User: How does a nanobody grip a helical surface where acidic side chains crowd beside a hydrophobic patch? The target is a bacterial DUF3168 domain-containing protein.

Target sequence: MEEWENTLKEIFNEIDDYLEDMYGGLYPLHPSRSSRGATANKSYDGLFDVGASFSAGYGSQYGRGWIFDIHIATLTQVSSDIRDKIYDDAVRILQALLSEHYPDRNIRVEKDGSVFKIFGDLKILYKKPD

Starting nanobody: DVQLVESGGGLVQAGGSLGLSCAASGTLFNIARKGWYRQAPGKQREMVATSIIGDIAFYADSAKGRFTISRDNAKNTVYLQMNSLKPEDTAVYYCNYKWRRGGGKSERYWGQGTQVTVSS

Backbone model:
Amino acid sequence: MEEWENTLKEIFNEIDDYLEDMYGGLYPLHPSRSSRGATANKSYDGLFDVGASFSAGYGSQYGRGWIFDIHIATLTQVSSDIRDKIYDDAVRILQALLSEHYPDRNIRVEKDGSVFKIFGDLKILYKKPD
Amino acid sequence: DVQLVESGGGLVQAGGSLGLSCAASGTLFNIARKGWYRQAPGKQREMVATSIIGDIAFYADSAKGRFTISRDNAKNTVYLQMNSLKPEDTAVYYCNYKWRRGGGKSERYWGQGTQVTVSS
């Protein structure tokens, strides 16, 4: 039904694969976390859970959009420097892949307070059911 | 079929430079990512540098400022220029291409590797 959501999942899987390759050895997994590749959903295994959740935009300067989030599944304290590196890499990949999939649309990723937000010309991305 | 062939490895003294290349043969489709990985004896394979669509490149901390990934799309070739080499850079270096297939699937292809040995 939601072509946009399927495309986002593909993009998040690519980001997750990159983050696991580059950073996956930095921290021990949370004891409840499955090893990388042990599940059918990259969000449920390995060190990284990459996703987004819809935001109606209340109180946001950017309005409606999707809050981009990376959860690092470890009990180890992750320094702000390392967290910033991970997000910087991920956001650069995210913007590049969004531009590849939707070259004719104004879709941006920007910091909105303490979170990153995907916003812009999103309403056209939903196709009507046949 | 796609084959990846690495070249440019060898023996070099610490502080020296080497340029690696990886030529892809066969018809290349929708390439999502190209990268260089290395594996030292007794260690896990690690990503060293990667190139994602456009000119976006990422480097492991151990490689930043010393290594540069580049590509020549007309020759289907990706390069790794390695400068200021250290003995801890000694490893077999592998190139890896990742093709995007529809439906969220992708395939990775690996070369056979090229040995880089850095003497002190």

Model: It has to cover the nonpolar patch while supplying partners for carboxylates that lose their water. None of these binders has been made or assayed, so all structures and outcomes are predictions. Numbering runs sequentially along each chain, without an antibody scheme.

Initially, the binder's Arg33, Lys98, Arg100 and Arg108 form salt bridges across the target's Glu14, Asp17, Asp21 and Glu100. CDR2 covers the patch around target Tyr18, Ile93 and Ala96. This design is our first reference, and any that outranks it takes over.

User: What do R100L and G103N do together in CDR3?

Model: Predicted affinity falls sharply. In the reference, binder Arg100 pairs with target Glu100, and binder Gly103 grazes target Glu10. The variant has no reliable pose, so its contacts cannot explain the result, and neither replacement is kept.

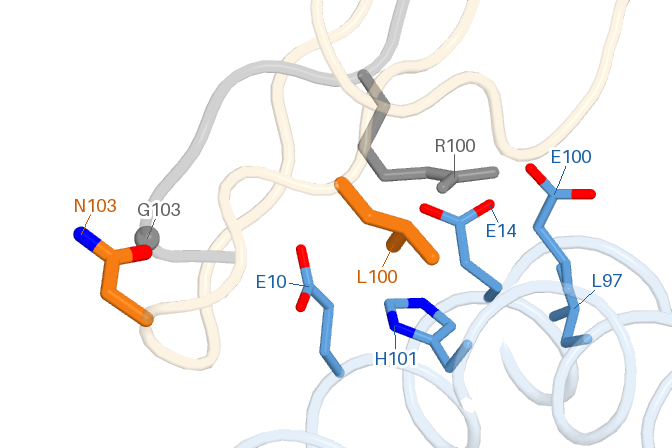
R100L and G103N near target Glu10 and Glu100, with old side chains gray, new ones orange and target residues blue. The close-ups each come from a single predicted structure, whose polar contacts are dashed; the text follows the consensus of the predictions, so the two can differ.

User: And G103Q with K105D, in the same loop?

Model: This design ranks higher and becomes the reference. Gln103 gives up glycine's faint touch on target Glu10, and position 105 has no stable contact before or after. Binder Lys98 now also rests against target Asp17, but the contacts offer little explanation for the gain.

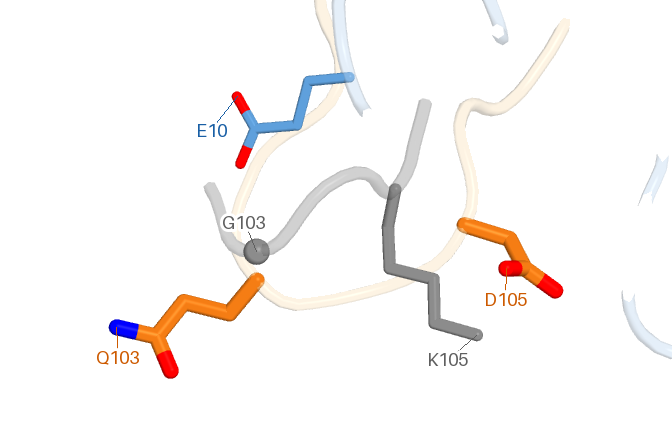
G103Q and K105D, shown with target Glu10.

User: How does K98H fare in CDR3?

Model: Predicted binding is reduced, so Lys98 stays. Histidine makes hydrogen bonds to target Glu14 and Asp17 where lysine makes salt bridges. Binder Arg33 and Arg108 also lose their bridges to Asp17, and Arg100 its bridge to target Glu100. A shorter, mostly neutral side chain probably suits this acidic cluster less well.

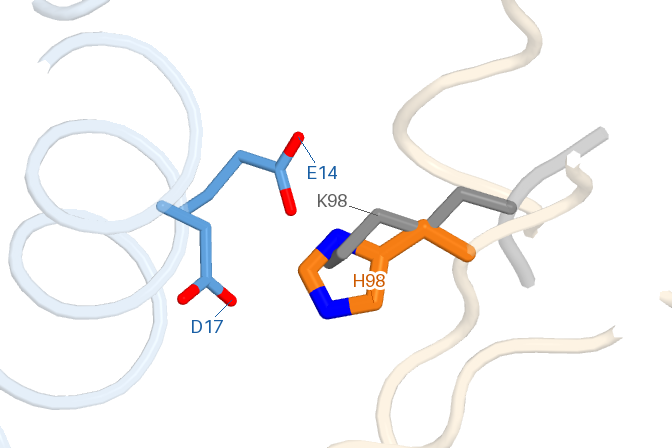
K98H beside target Glu14 and Asp17.

User: What about T50I in CDR2?

Model: It scores far below the reference and is dropped. Binder Thr50 lies against target Tyr18, whereas the isoleucine design cannot be placed with confidence. Extra bulk or the missing hydroxyl may be responsible.

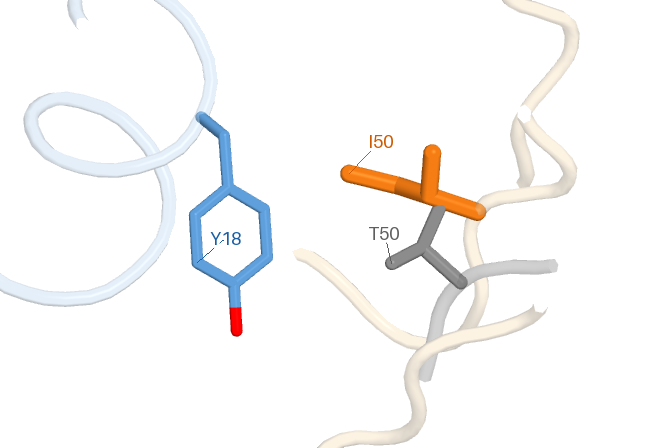
T50I next to target Tyr18.

User: What happens with I53V, also in CDR2?

Model: Predicted affinity rises, and Val53 is carried forward. In the reference, binder Ile53 contacts target Ala96 and Glu100; valine keeps these and adds Leu97. Being one carbon smaller may let it settle more closely against the helix.

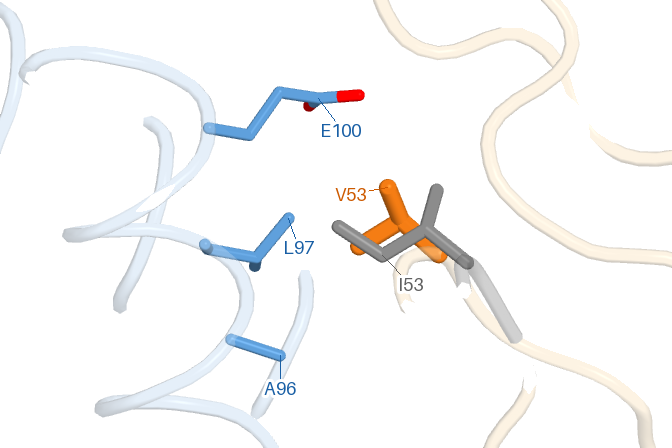
I53V with target Ala96, Leu97 and Glu100.

User: Suppose V53A is combined with G102R and R108Y in CDR3?

Model: The design ranks much lower, leaving the reference as it is. Ala53 retains only target Ala96. Arg102 skims target Glu10, where glycine has no lasting contact. Tyr108 hydrogen-bonds to target Arg36, removing a like-charge pairing but sacrificing salt bridges to Asp17 and Asp21. Binder Arg33 and Arg100 lose bridges too. Poorer packing and charge pairing are both plausible causes, and these replacements cannot be judged separately.

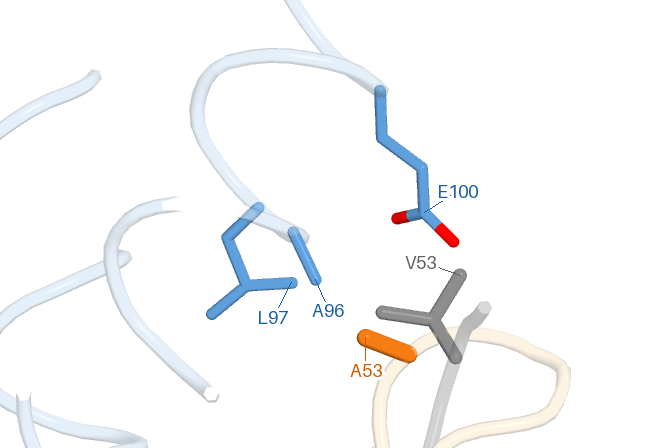
V53A facing target Ala96, Leu97 and Glu100.

User: What does I56L do in CDR2?

Model: It is predicted to stabilize the complex and joins the reference. Isoleucine touches target Arg92 and Ala96, while leucine meets Arg92 and Ile93. They are isomers, so the gain probably comes from shape, with leucine branching farther from the backbone. It comes even though binder Val53 loses target Leu97.

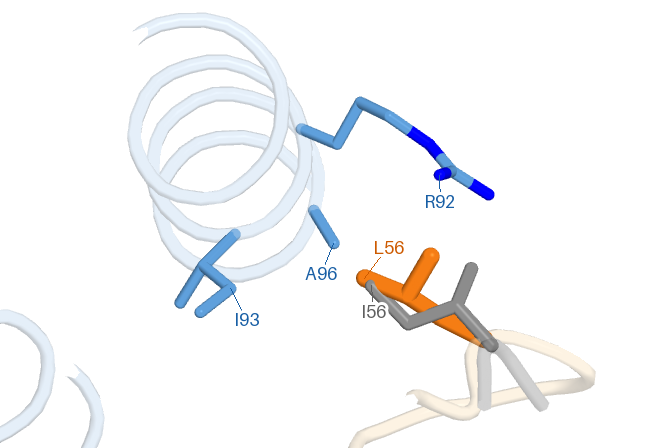
I56L among target Arg92, Ile93 and Ala96.

User: How about R101Y in CDR3?

Model: Predicted binding is essentially unchanged. Binder Arg101 has no consistent partner, whereas tyrosine leans on target Glu10 and His101 and hydrogen-bonds to the latter. Those contacts may only repay the cost of shedding water. Arg101 remains.

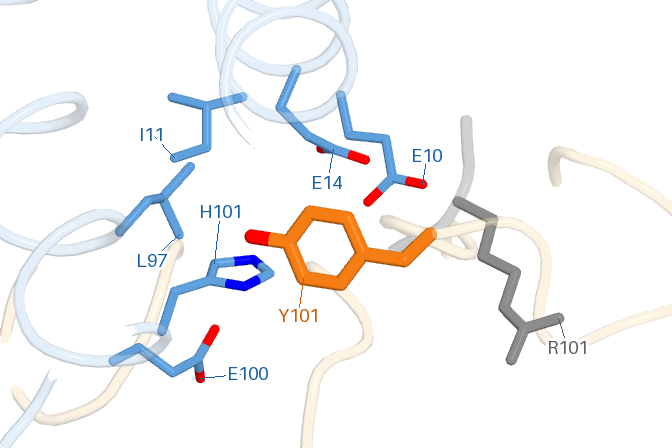
R101Y near target Glu10 and His101.

User: What comes of K98R, R100Y and S106T, all in CDR3?

Model: This design scores above the reference and replaces it. Tyr100 trades arginine's bridge to target Glu100 for packing along Asn13, Glu14 and Asp17, with a hydrogen bond to Asp17. Arg98 only brushes target Asp17, losing lysine's salt bridges, and Thr106 gains slight contact with target Asp17 and Lys42.

Meanwhile, binder Arg33 switches from target Asp17 and Asp21 to Glu14 and Glu100. The gain may lie in this whole rearrangement, and no single replacement can be credited.

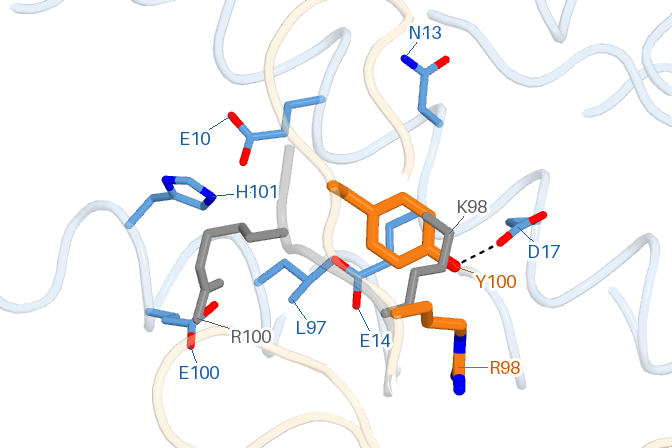
R100Y and K98R with target Asn13, Glu14, Asp17 and Glu100.

User: And Q103I in that loop?

Model: It ranks about level, so Gln103 stays. In the current reference, glutamine lies against target Lys9 and its backbone hydrogen-bonds to Asn13. Isoleucine preserves both and adds target Asn6. A backbone bond needs no particular side chain, which may explain the tolerance.

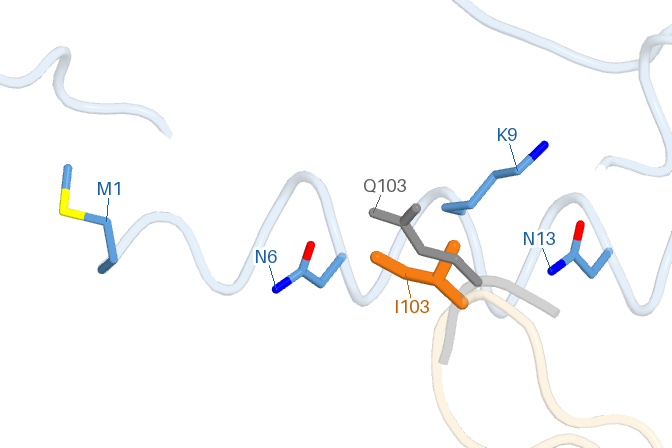
Q103I beside target Asn6, Lys9 and Asn13.

User: What about its neighbour, with G104L?

Model: Predicted binding is greatly reduced, and glycine is retained. Binder Gly104 lightly touches target Asn13, but leucine finds no steady partner. Binder Tyr100 loses target Asp17 and Gln103 loses target Lys9, although Arg98 gains a bridge to Asp17. A side chain here may distort the loop.

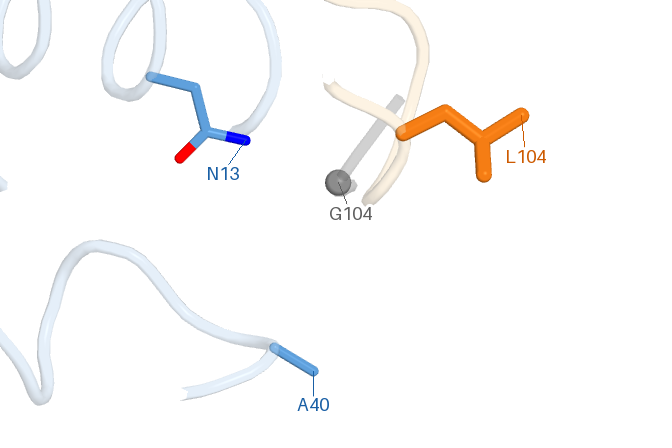
G104L near target Asn13 and Ala40.

User: How does R101Y behave in the present CDR3?

Model: It again scores about the same as the reference and is not adopted. Arginine grazes target Glu10; tyrosine grazes Glu10 and Asn13, while binder Gln103 slips off target Lys9. Position 101 seems to contribute little in either setting.

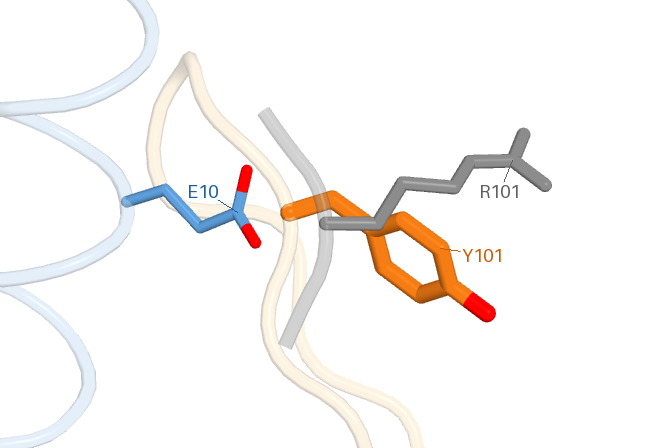
R101Y shown with target Glu10.

User: What if T50N in CDR2 accompanies R98S in CDR3?

Model: Predicted affinity falls steeply, and both are discarded. Asn50 still meets target Tyr18, and Ser98 swaps a faint contact with target Asp17 for a hydrogen bond to Glu14. Binder Tyr100 loses its hydrogen bond to Asp17, and Arg33 bridges to target Asp21 in place of Glu100. That disturbed network may matter, but either replacement could be the cause.

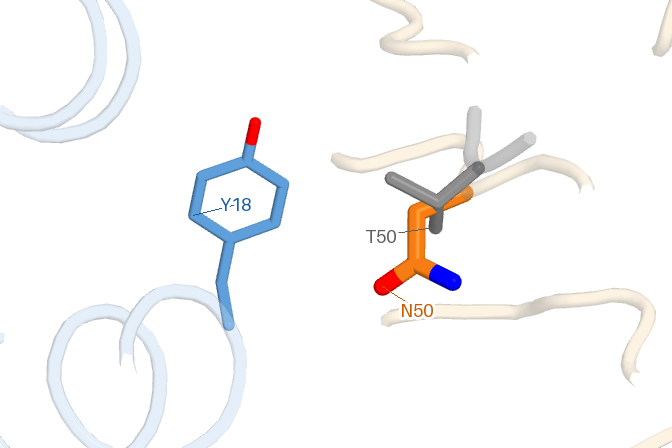
T50N beside target Tyr18.

User: How do Y100L, R101Y and T106P fare in CDR3?

Model: Together they are predicted to destabilize the complex strongly, so the reference stands. Leu100 keeps target Glu14 but loses tyrosine's contacts with Asn13 and Asp17. Position 101 shifts from target Glu10 to His101, and Pro106 loses threonine's light contacts. Since R101Y alone is neutral, suspicion falls on the missing phenol at 100 or proline's backbone constraint.

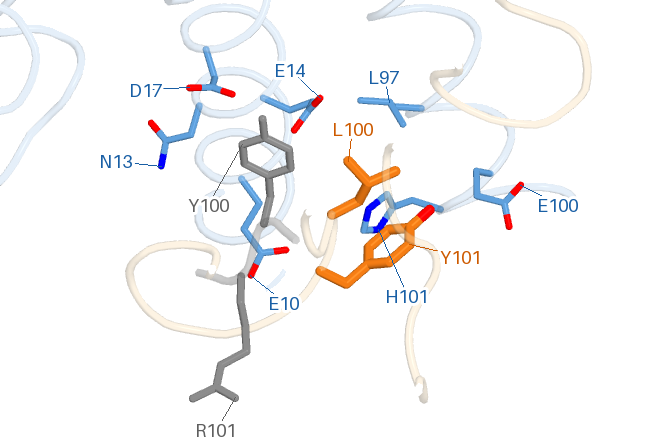
Y100L and R101Y with target Asn13, Glu14, Asp17 and His101.

User: What does G104S do in this loop?

Model: It ranks far lower and is set aside. Serine loses glycine's touch on target Asn13, binder Tyr100 no longer rests against target Asp17, and Arg33 leaves target Glu100 for Asp17 and Asp21. With small, polar serine and bulky leucine both costly, the loop probably needs glycine's backbone freedom or its lack of a side chain.

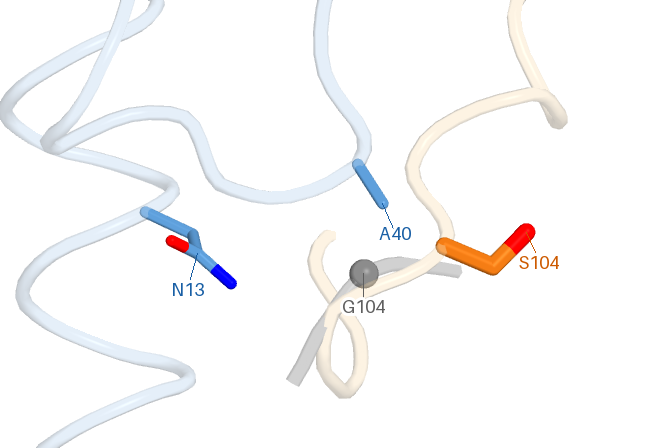
G104S near target Asn13 and Ala40.

User: And L56Y in CDR2?

Model: The design scores far below the reference, so Leu56 stays. Leucine nestles against target Arg92 and Ile93, while the tyrosine variant yields no dependable pose. The ring may be too large, though there are no contacts to confirm this.

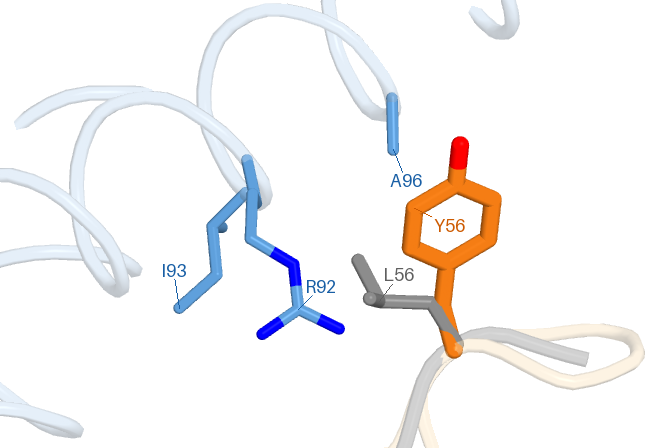
L56Y laid onto the reference's pose, with target Arg92, Ile93 and Ala96.

User: Which design comes out best overall?

Model: The one carrying I53V, I56L, K98R, R100Y, G103Q, K105D and S106T. It ranks far higher than the start, and its interface is confidently predicted.

Its sequence: DVQLVESGGGLVQAGGSLGLSCAASGTLFNIARKGWYRQAPGKQREMVATSIVGDLAFYADSAKGRFTISRDNAKNTVYLQMNSLKPEDTAVYYCNYRWYRGQGDTERYWGQGTQVTVSS

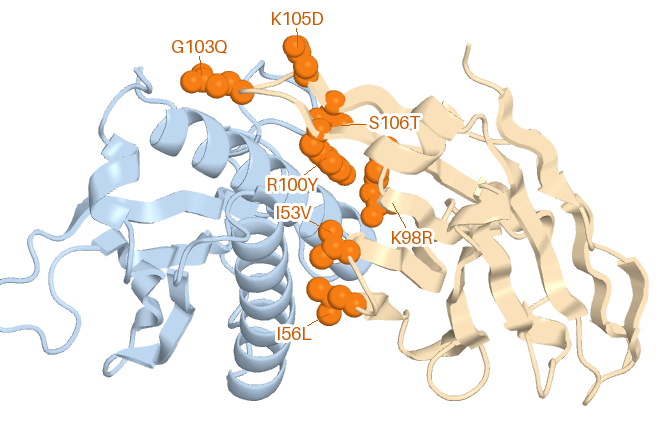
The whole final complex, with the target pale blue, the binder pale orange and side chains that differ from the start as orange spheres.

User: So what does this target want from a binder?

Model: On the hydrophobic patch, the predictions favor closely sized side chains: binder Thr50 against target Tyr18, Val53 against target Ala96 and Glu100, and Leu56 against target Arg92 and Ile93. Binder Met47 and Phe58 also cover Tyr18, though neither is varied here.

On the acidic stretch, they favor positive charges and hydrogen-bond donors. Binder Arg33 pairs with target Glu14 and Glu100, and Arg108 with target Asp17 and Asp21. Binder Tyr37 and Tyr100 hydrogen-bond to Asp21 and Asp17 respectively. These roles rest on modelled contacts, without single replacements to isolate them.

The predictions also favor keeping binder Gly104, while tolerating tyrosine at 101 and isoleucine at 103. They argue against isoleucine at 50, tyrosine at 56 and histidine at 98. Less certainly, because the evidence comes from combined replacements, they disfavor leucine at 100, alanine at 53 and losing the charge at 108.